# Fitting a minibinder to prostaglandin-H2 D-isomerase

The surface this binder covers on prostaglandin-H2 D-isomerase from Episquamata is built from β-strands and the loops and helical segments beside them. The strands offer tyrosines, a methionine and small polar side chains, while their surroundings add a tryptophan, leucines and several positive charges.

Target sequence: MRTQFFSVLALTLGCLSQVQAEVAVQPDFQQDQFTGKWYSIALGSNARWFKDKKQVMKMCTTVVVTTEDGDLDVTSTYPKLNECETRKSLFVRTEQPGRFLYTSPRSGNHHDVRVVETNYDEYALLYAKEQNMKKLTMVTLYGRSKELSPELREKFTQLALAEGLGNEDILFLPSTDLCMTDDV

Starting binder, 72 residues: DEYENETEEERLLREAVEKEMEERGFDDFEDFFYDYNEENGYDIDEIDFNPEAIAAGGYYYVYKEVYEKSQQ

Predicted starting complex, target first:
């Protein structure tokens, strides 16, 4: 009559180890409050292309709009030589609010995109992981203003380190006045 | 003139890329950009992985590199 307590113990241990592996998503994500204008404050990635080219990168403006289907239409504005251009991306909603699917336009590979943490009116922390075997990671810090507090900058650094990036894999983007819209 | 606010440096960069694209048979910069990076040993998916990194300045370095090679 003592066979039951071993089964209960094994189940609880298994559950605890699995919970610690997931990248968080903002609780009760309010997509309508996430929309609007963001500045790209910082980027981080283990992609070799990013590490090799990050020295030329600068802050750009990104506008997030909810589509008719509930997806995110993400439009970045940046200088291309002497003109301002835009690049549109679609983040397809999943069943989990704050978690999206991005499909690379040329390769067709799928990426898990998460809004990890945001207070909507100041900052947002984003995480993206390739769903295939390449183990590519991208982290992003958005700001509603071009400057964020040292505490918020540290939050980004800690996210990057926790996801296996080193200090050499991250960049706080230099600000620029080029192609900065004043739109509402 | 079509490029009224263009500096001399910007003109040289633009002309170098336009010439290279014409010689290689590209009429779209995005197609050239990806082909250029593949020839230099980068995986396309590493580039496409985050469109914000491309917007942050990923296009500019191609202009600079193509121009510099044309001077050698």
């Amino acid at each position: 009559m003592r066979t039951q307590f071993f089964s209960v113990l094994a189940l609880t241990l298994g559950c605890l180890s699995q919970v610690q592996a997931e990248v968080a998503v903002q609780p009760d994500f309010q997509q309508d409050q996430f929309t609007g204008k963001w500045y790209s404050i910082a980027l981080g990635s283990n992609a070799r292309w990013f590490k090799d080219k990050k020295q030329v990168m600068k802050m750009c403006t990104t506008v997030v709009v909810t589509t008719e289907d509930g997806d995110l239409d993400v439009t970045s504005t940046y200088p291309k030589l002497n003109e301002c251009e835009t690049r549109k991306s679609l983040f397809v909603r999943t069943e989990q609010p704050g978690r999206f699917l991005y499909t690379s336009p040329r390769s067709g590979n799928h990426h898990d995109v998460r809004v990890v943490e945001t207070n909507y009116d100041e900052y947002a922390l984003l995480y993206a992981k390739e769903q295939n075997m390449k183990k590519l990671t991208m982290v992003t810090l958005y700001g509603r203003s071009k400057e964020l507090s040292p505490e918020l900058r540290e939050k980004f650094t800690q996210l990057a380190l926790a996801e296996g990036l080193g200090n050499e894999d991250i960049l706080f983007l230099p600000s620029t006045d080029l192609c900065m819209t004043d739109d509402v | 003139d079509e490029y009224e606010n263009e500096t001399e440096e910007e003109r040289l960069l633009r002309e170098a890329v336009e010439k290279e694209m014409e010689e290689r048979g590209f009429d779209d910069f995005e197609d050239f950009f990806y082909d250029y990076n593949e020839e230099n040993g980068y995986d396309i998916d590493e580039i496409d992985f985050n469109p914000e990194a491309i917007a942050a300045g990923g296009y500019y370095y191609v202009y600079k590199e193509v121009y510099e090679k044309s001077q050698q």

All structures and shifts in binding described here are computed predictions, and none has been checked by measurement. Each design is made from, and compared with, the best so far, called the reference. At first this is the starting binder.

## Design 1: N50H

For N50H, the model expects binding to hold roughly steady. Binder Asn50 lies in the loop between helices 3 and 4, against target Met138. Histidine keeps that contact, reaches target Ala47 and hydrogen-bonds to target Ser45. However, binder Asp45 loses contacts with target Ser107 and Asn109, so gains and losses may cancel. The change is not kept.

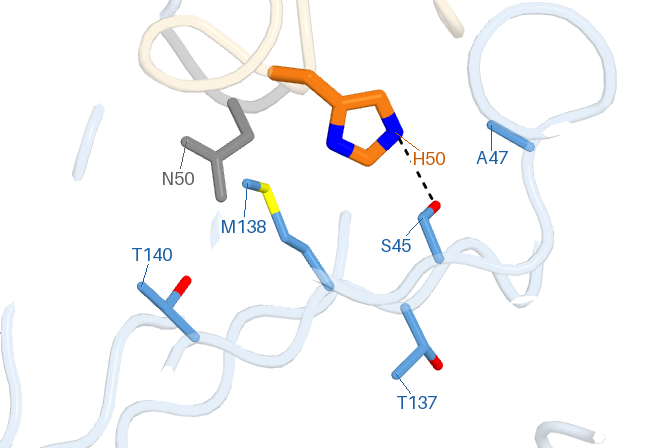
N50H near target Ser45, Ala47 and Met138, with the old side chain gray, the new one orange and target residues blue. Only one of the repeated predictions is pictured each time, with dashes for its possible hydrogen bonds; the description keeps to bonds found in a majority of the models.

## Design 2: D31Q

In the modelled complex, the D31Q variant binds about as favorably as the reference. Asp31, in binder helix 2, forms a salt bridge with target Arg106, whereas neutral glutamine finds no lasting partner. The bridge apparently contributes little on balance, as is common for ion pairs that compete with water. The reference keeps Asp31.

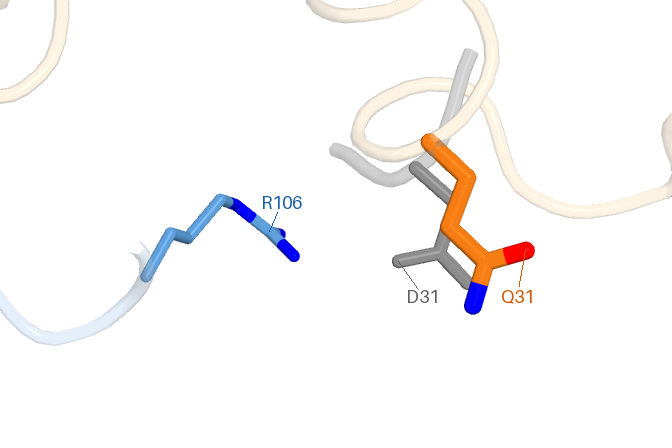
D31Q shown with target Arg106.

## Design 3: N37V

N37V is predicted to make the binder less potent at binding the target. Asn37, in binder helix 2, hydrogen-bonds to target Trp49. Valine rests against the same residue but has no polar group in its side chain. Nearby contacts also rearrange: binder Phe33 meets Trp49, and binder Glu65 loses its salt bridge to target Lys53. The added nonpolar contact seems not to repay the lost polar bonds, and Asn37 stays.

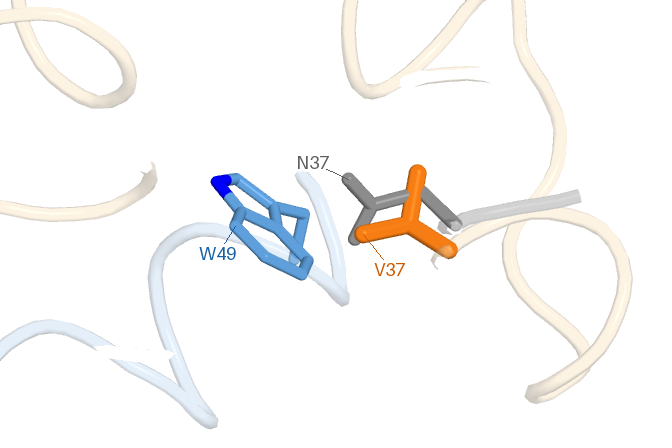
N37V beside target Trp49.

## Design 4: E46D

E46D seems, by the prediction, to hurt binding. Glu46, in binder helix 3, lies against target Ala47 and Leu136 and hydrogen-bonds to the backbone of target Arg48. With aspartate, the binder shifts and this residue pairs with target Lys80 instead. The charge is the same, so the shorter reach is a plausible cause. The change is dropped.

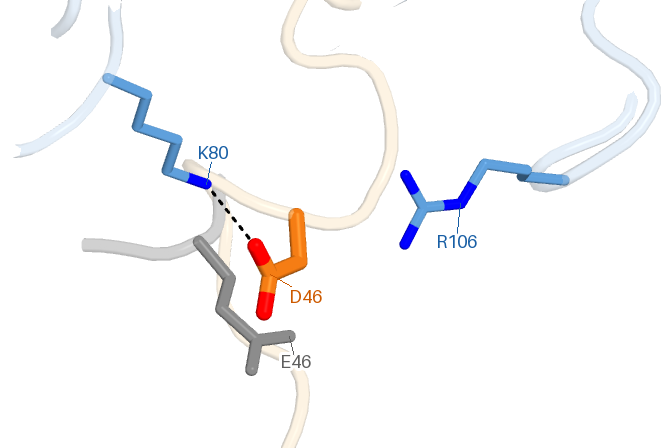
E46D with target Lys80 and Arg106, the old binder laid onto the new pose.

## Design 5: E46V and E65W

Predicted binding by the E46V, E65W variant trails far behind that of the reference. Binder Val46 touches target Ala47, Leu136 and Met138 but cannot make glutamate's hydrogen bond. In binder helix 5, Trp65 gives up the salt bridge to target Lys53 and gains no stable contact. The binder also shifts position. Either lost polar interaction could matter, and neither change is kept.

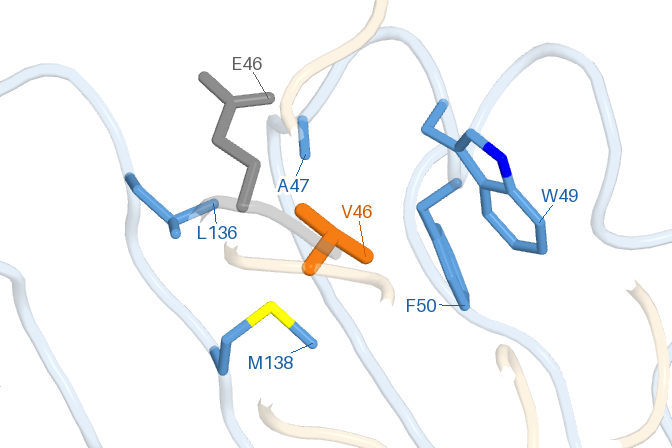
E46V with target Ala47, Leu136 and Met138, the old binder laid onto the new pose.

## Design 6: E10A

With E10A, the binder is expected to bind more tightly. Glu10, in binder helix 1, presses against the target loop at Leu81 and Asn82, which alanine only grazes. Elsewhere, binder Phe33 meets target Trp49, binder Phe49 meets target Ser45, and the backbone of binder Asp48 hydrogen-bonds to target Ser104. Binder Asp45 loses contacts with target Ser107 and Asn109.

Removing a charge beside a leucine may spare the cost of stripping water from it, although the distant adjustments could also contribute. This design becomes the reference, and E10A is carried forward.

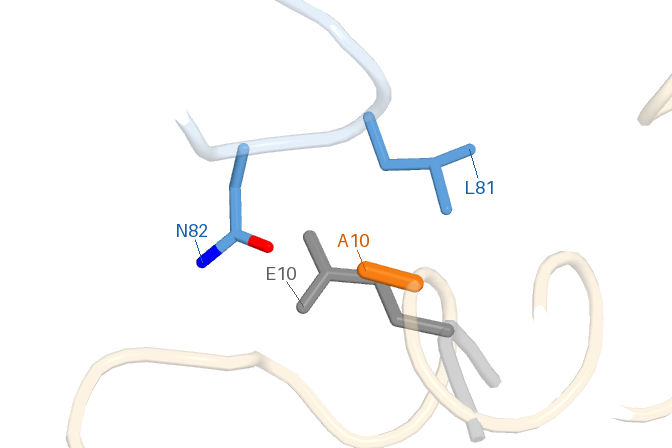
E10A beside target Leu81 and Asn82.

## Design 7: G57F

For G57F, the model expects binding to fall sharply. Gly57, in the loop between binder helices 4 and 5, lightly brushes target Val56 and Met57. The variant docks differently, with its new ring against target Ala47, Trp49 and Leu136 and the residue's backbone hydrogen-bonded to target His111. The original arrangement probably needs glycine's small size or backbone freedom. Gly57 stays.

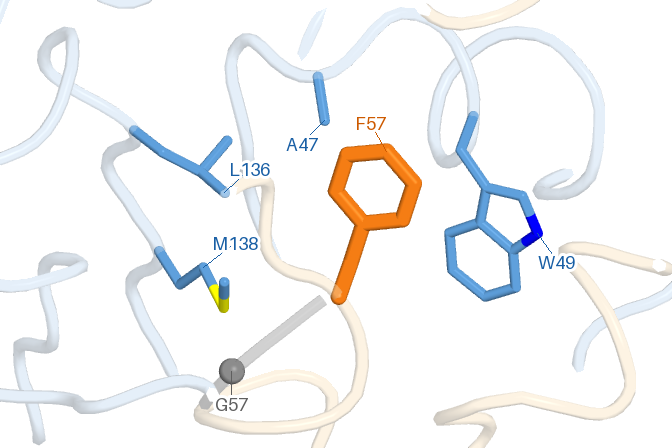
G57F with target Ala47, Trp49 and Leu136, the old binder laid onto the new pose.

## Design 8: I44D

Modelled with the target, the I44D variant binds about as well as the reference. At this position in binder helix 3, both isoleucine and aspartate lie against target Arg106, and the new charge forms no salt bridge with it. Binder Glu46 gains one with target Arg48, and binder Asp45 regains its hydrogen bond to target Ser107, but binder Asp48 loses its backbone bond to target Ser104. The exchange appears even, and the reference is unchanged.

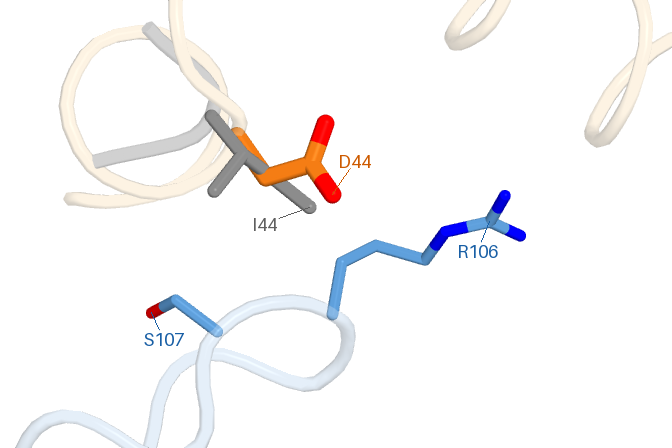
I44D near target Arg106 and Ser107.

## Design 9: E52T

E52T leaves the binder with a far weaker predicted hold on the target. Glu52, in binder helix 4, hydrogen-bonds to Tyr142 on a target strand. Threonine only skims that tyrosine and nearby target residues such as Thr62 and Ser76. The binder shifts, and its Phe33 leaves target Trp49. Glutamate's long polar reach probably helps anchor the helix, and it is retained.

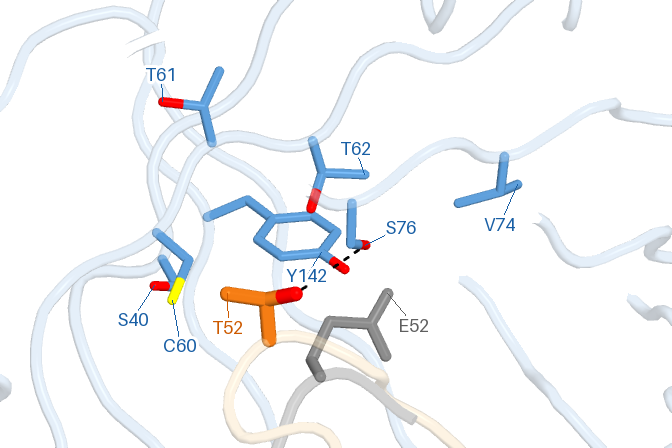
E52T among target Cys60, Thr62, Ser76 and Tyr142.

## Design 10: A55G

A55G appears to harm predicted binding severely. Ala55, in binder helix 4, sets its methyl group against target Tyr78. The glycine variant cannot be placed reliably on the target, so its contacts are unknown. Losing the methyl may both remove a close fit and loosen the helix. Ala55 stays.

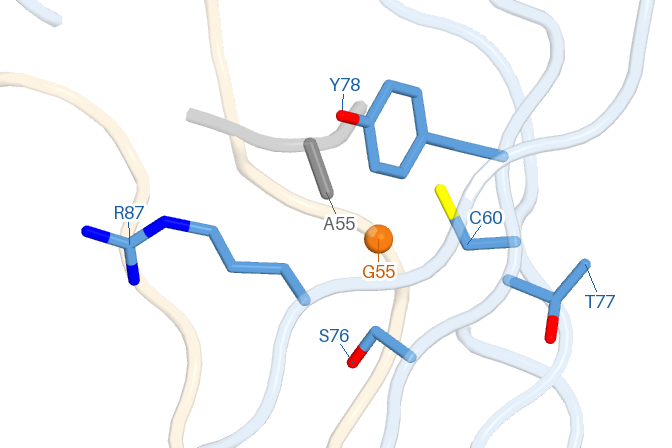
A55G near target Tyr78 and Arg87, the variant laid onto the earlier design's pose.

## Design 11: E30D and G58S

Computed binding by the E30D, G58S variant falls far short of the reference's. Glu30, in binder helix 2, forms a salt bridge with target Arg87, while Gly58, in binder helix 5, just brushes target Trp49. No dependable arrangement emerges for the variant. The shorter acid might miss the arginine, or serine might crowd its surroundings, but the two effects cannot be separated. Both changes are discarded.

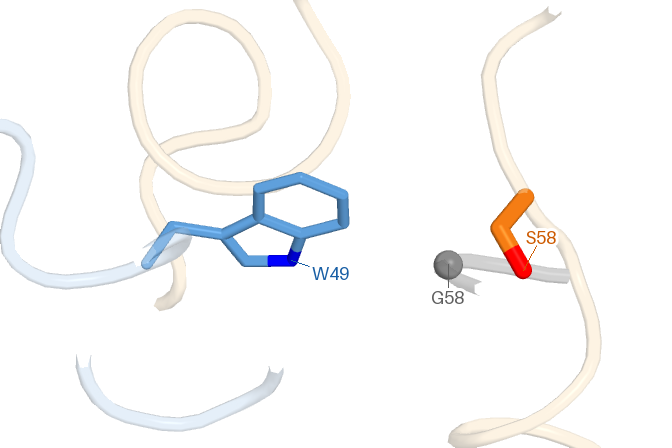
G58S near target Trp49, the variant laid onto the earlier design's pose.

## Design 12: E46P and A55S

With E46P and A55S, the binder is expected to bind much less tightly. In the present reference, binder Glu46 makes only glancing contact with target Ala47, Arg48, Trp49 and Leu136, while binder Ala55 rests on target Tyr78. The variant's placement is uncertain, so no new contacts explain the result. Proline may disturb helix 3, and serine adds bulk and polarity at the tyrosine. Neither is carried forward.

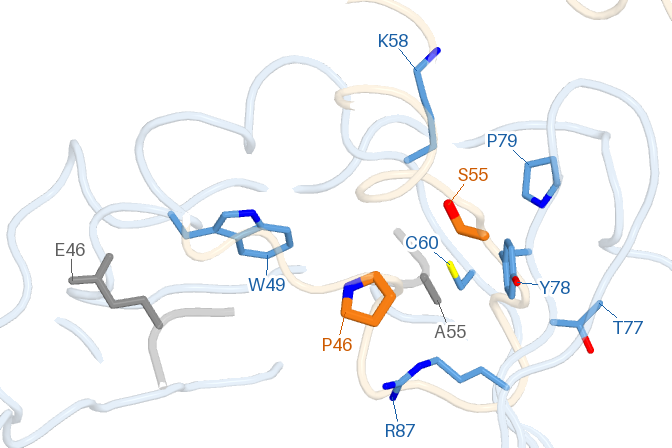
A55S and E46P with target Trp49, Tyr78 and Arg87, the variant laid onto the earlier design's pose.

## Design 13: E46L and Y63F

For E46L with Y63F, the model expects a steep drop in binding. Leucine removes the charge of binder Glu46 near target Arg48. Phenylalanine removes the hydroxyl of Tyr63, which lies in binder helix 5 against target Lys80 and Leu81. The complex is too uncertain to interpret, and both changes are dropped. Every design replacing Glu46 has fared worse, though only E46D tests that position alone.

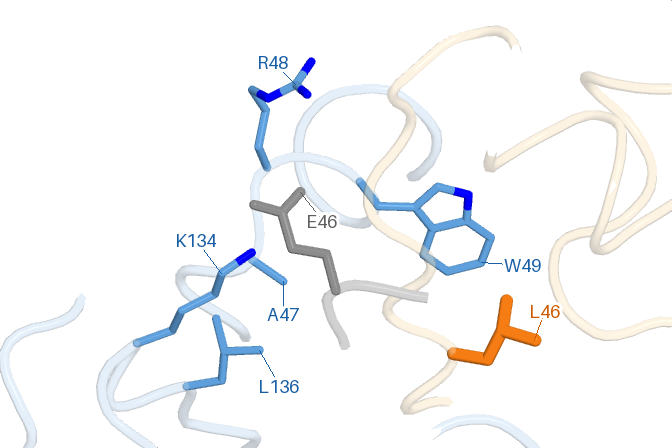
E46L near target Ala47, Arg48 and Leu136, the variant laid onto the earlier design's pose.

## Design 14: F49L and P51F

In the computed complex, the F49L, P51F variant binds more favorably than the reference. Phe49, in binder helix 3, touches target Ser45, Ala47, His111 and Met138. Leucine keeps the last two and trades the others for target Ala128, Lys129, Leu136 and Thr137. In binder helix 4, Pro51 rests on target Tyr102, and phenylalanine extends that contact to target Phe91 and Met138. Binder Ile44 and Asp48 lose contacts with target Arg106.

Together, the new side chains may fill the largely nonpolar surface of the strands better, though neither can be credited alone. Both are kept, and this design becomes the reference.

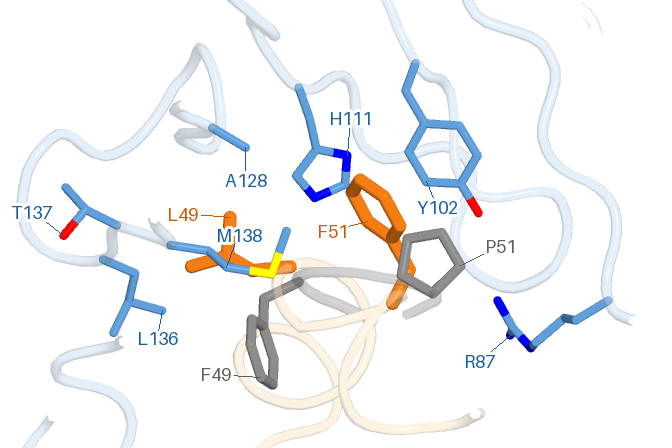
F49L and P51F among target Tyr102, His111, Ala128, Leu136 and Met138.

## Design 15: A55F

A55F is predicted to make the binder far less effective at binding. The methyl of binder Ala55, against target Tyr78, gives way to a large ring, and the variant finds no convincing seat on the target. Since glycine also fares much worse, the site probably suits something close to alanine in size. The change is dropped.

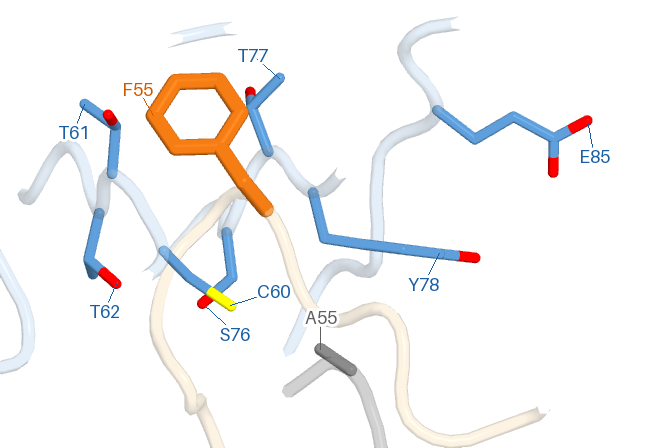
A55F near target Cys60, Ser76 and Tyr78, the variant laid onto the earlier design's pose.

## What this target wants from a binder

The best design overall is design 14, which carries E10A, F49L and P51F. It is predicted to bind better than the starting binder, and its interface is modelled with confidence.

Final sequence: DEYENETEEARLLREAVEKEMEERGFDDFEDFFYDYNEENGYDIDEIDLNFEAIAAGGYYYVYKEVYEKSQQ

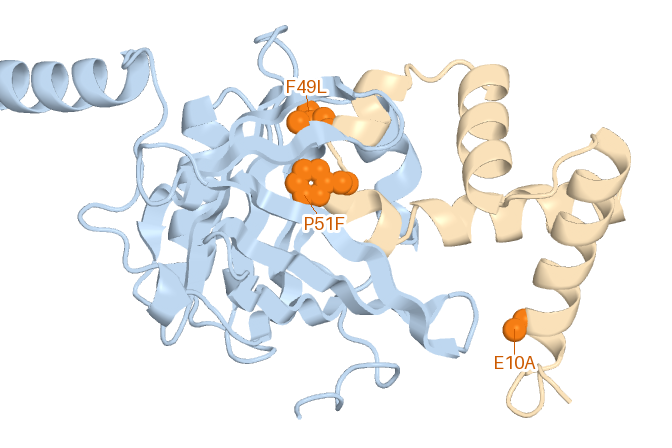
The whole final complex, with the target pale blue, the binder pale orange and the side chains changed by E10A, F49L and P51F as orange spheres.

The predictions favor a nonpolar center, with binder Leu49 and Phe51 together covering target Phe91, Tyr102, His111, Leu136 and Met138. Around it they favor polar side chains of suitable reach: binder Glu52 to target Tyr142, binder Glu46 to the target backbone at Arg48, and binder Asn37 to target Trp49. Small residues are preferred at binder Ala10 beside target Leu81, at binder Ala55 on target Tyr78, and at binder Gly57.

The changes tried at binder positions 31, 44 and 50 make little predicted difference. The models argue against shortening Glu46 or Glu52, replacing Asn37 with valine, putting a large ring at position 57, or shrinking or enlarging Ala55. Changes at binder positions 30, 58, 63 and 65 are disfavored only as parts of pairs, so their individual needs remain unresolved.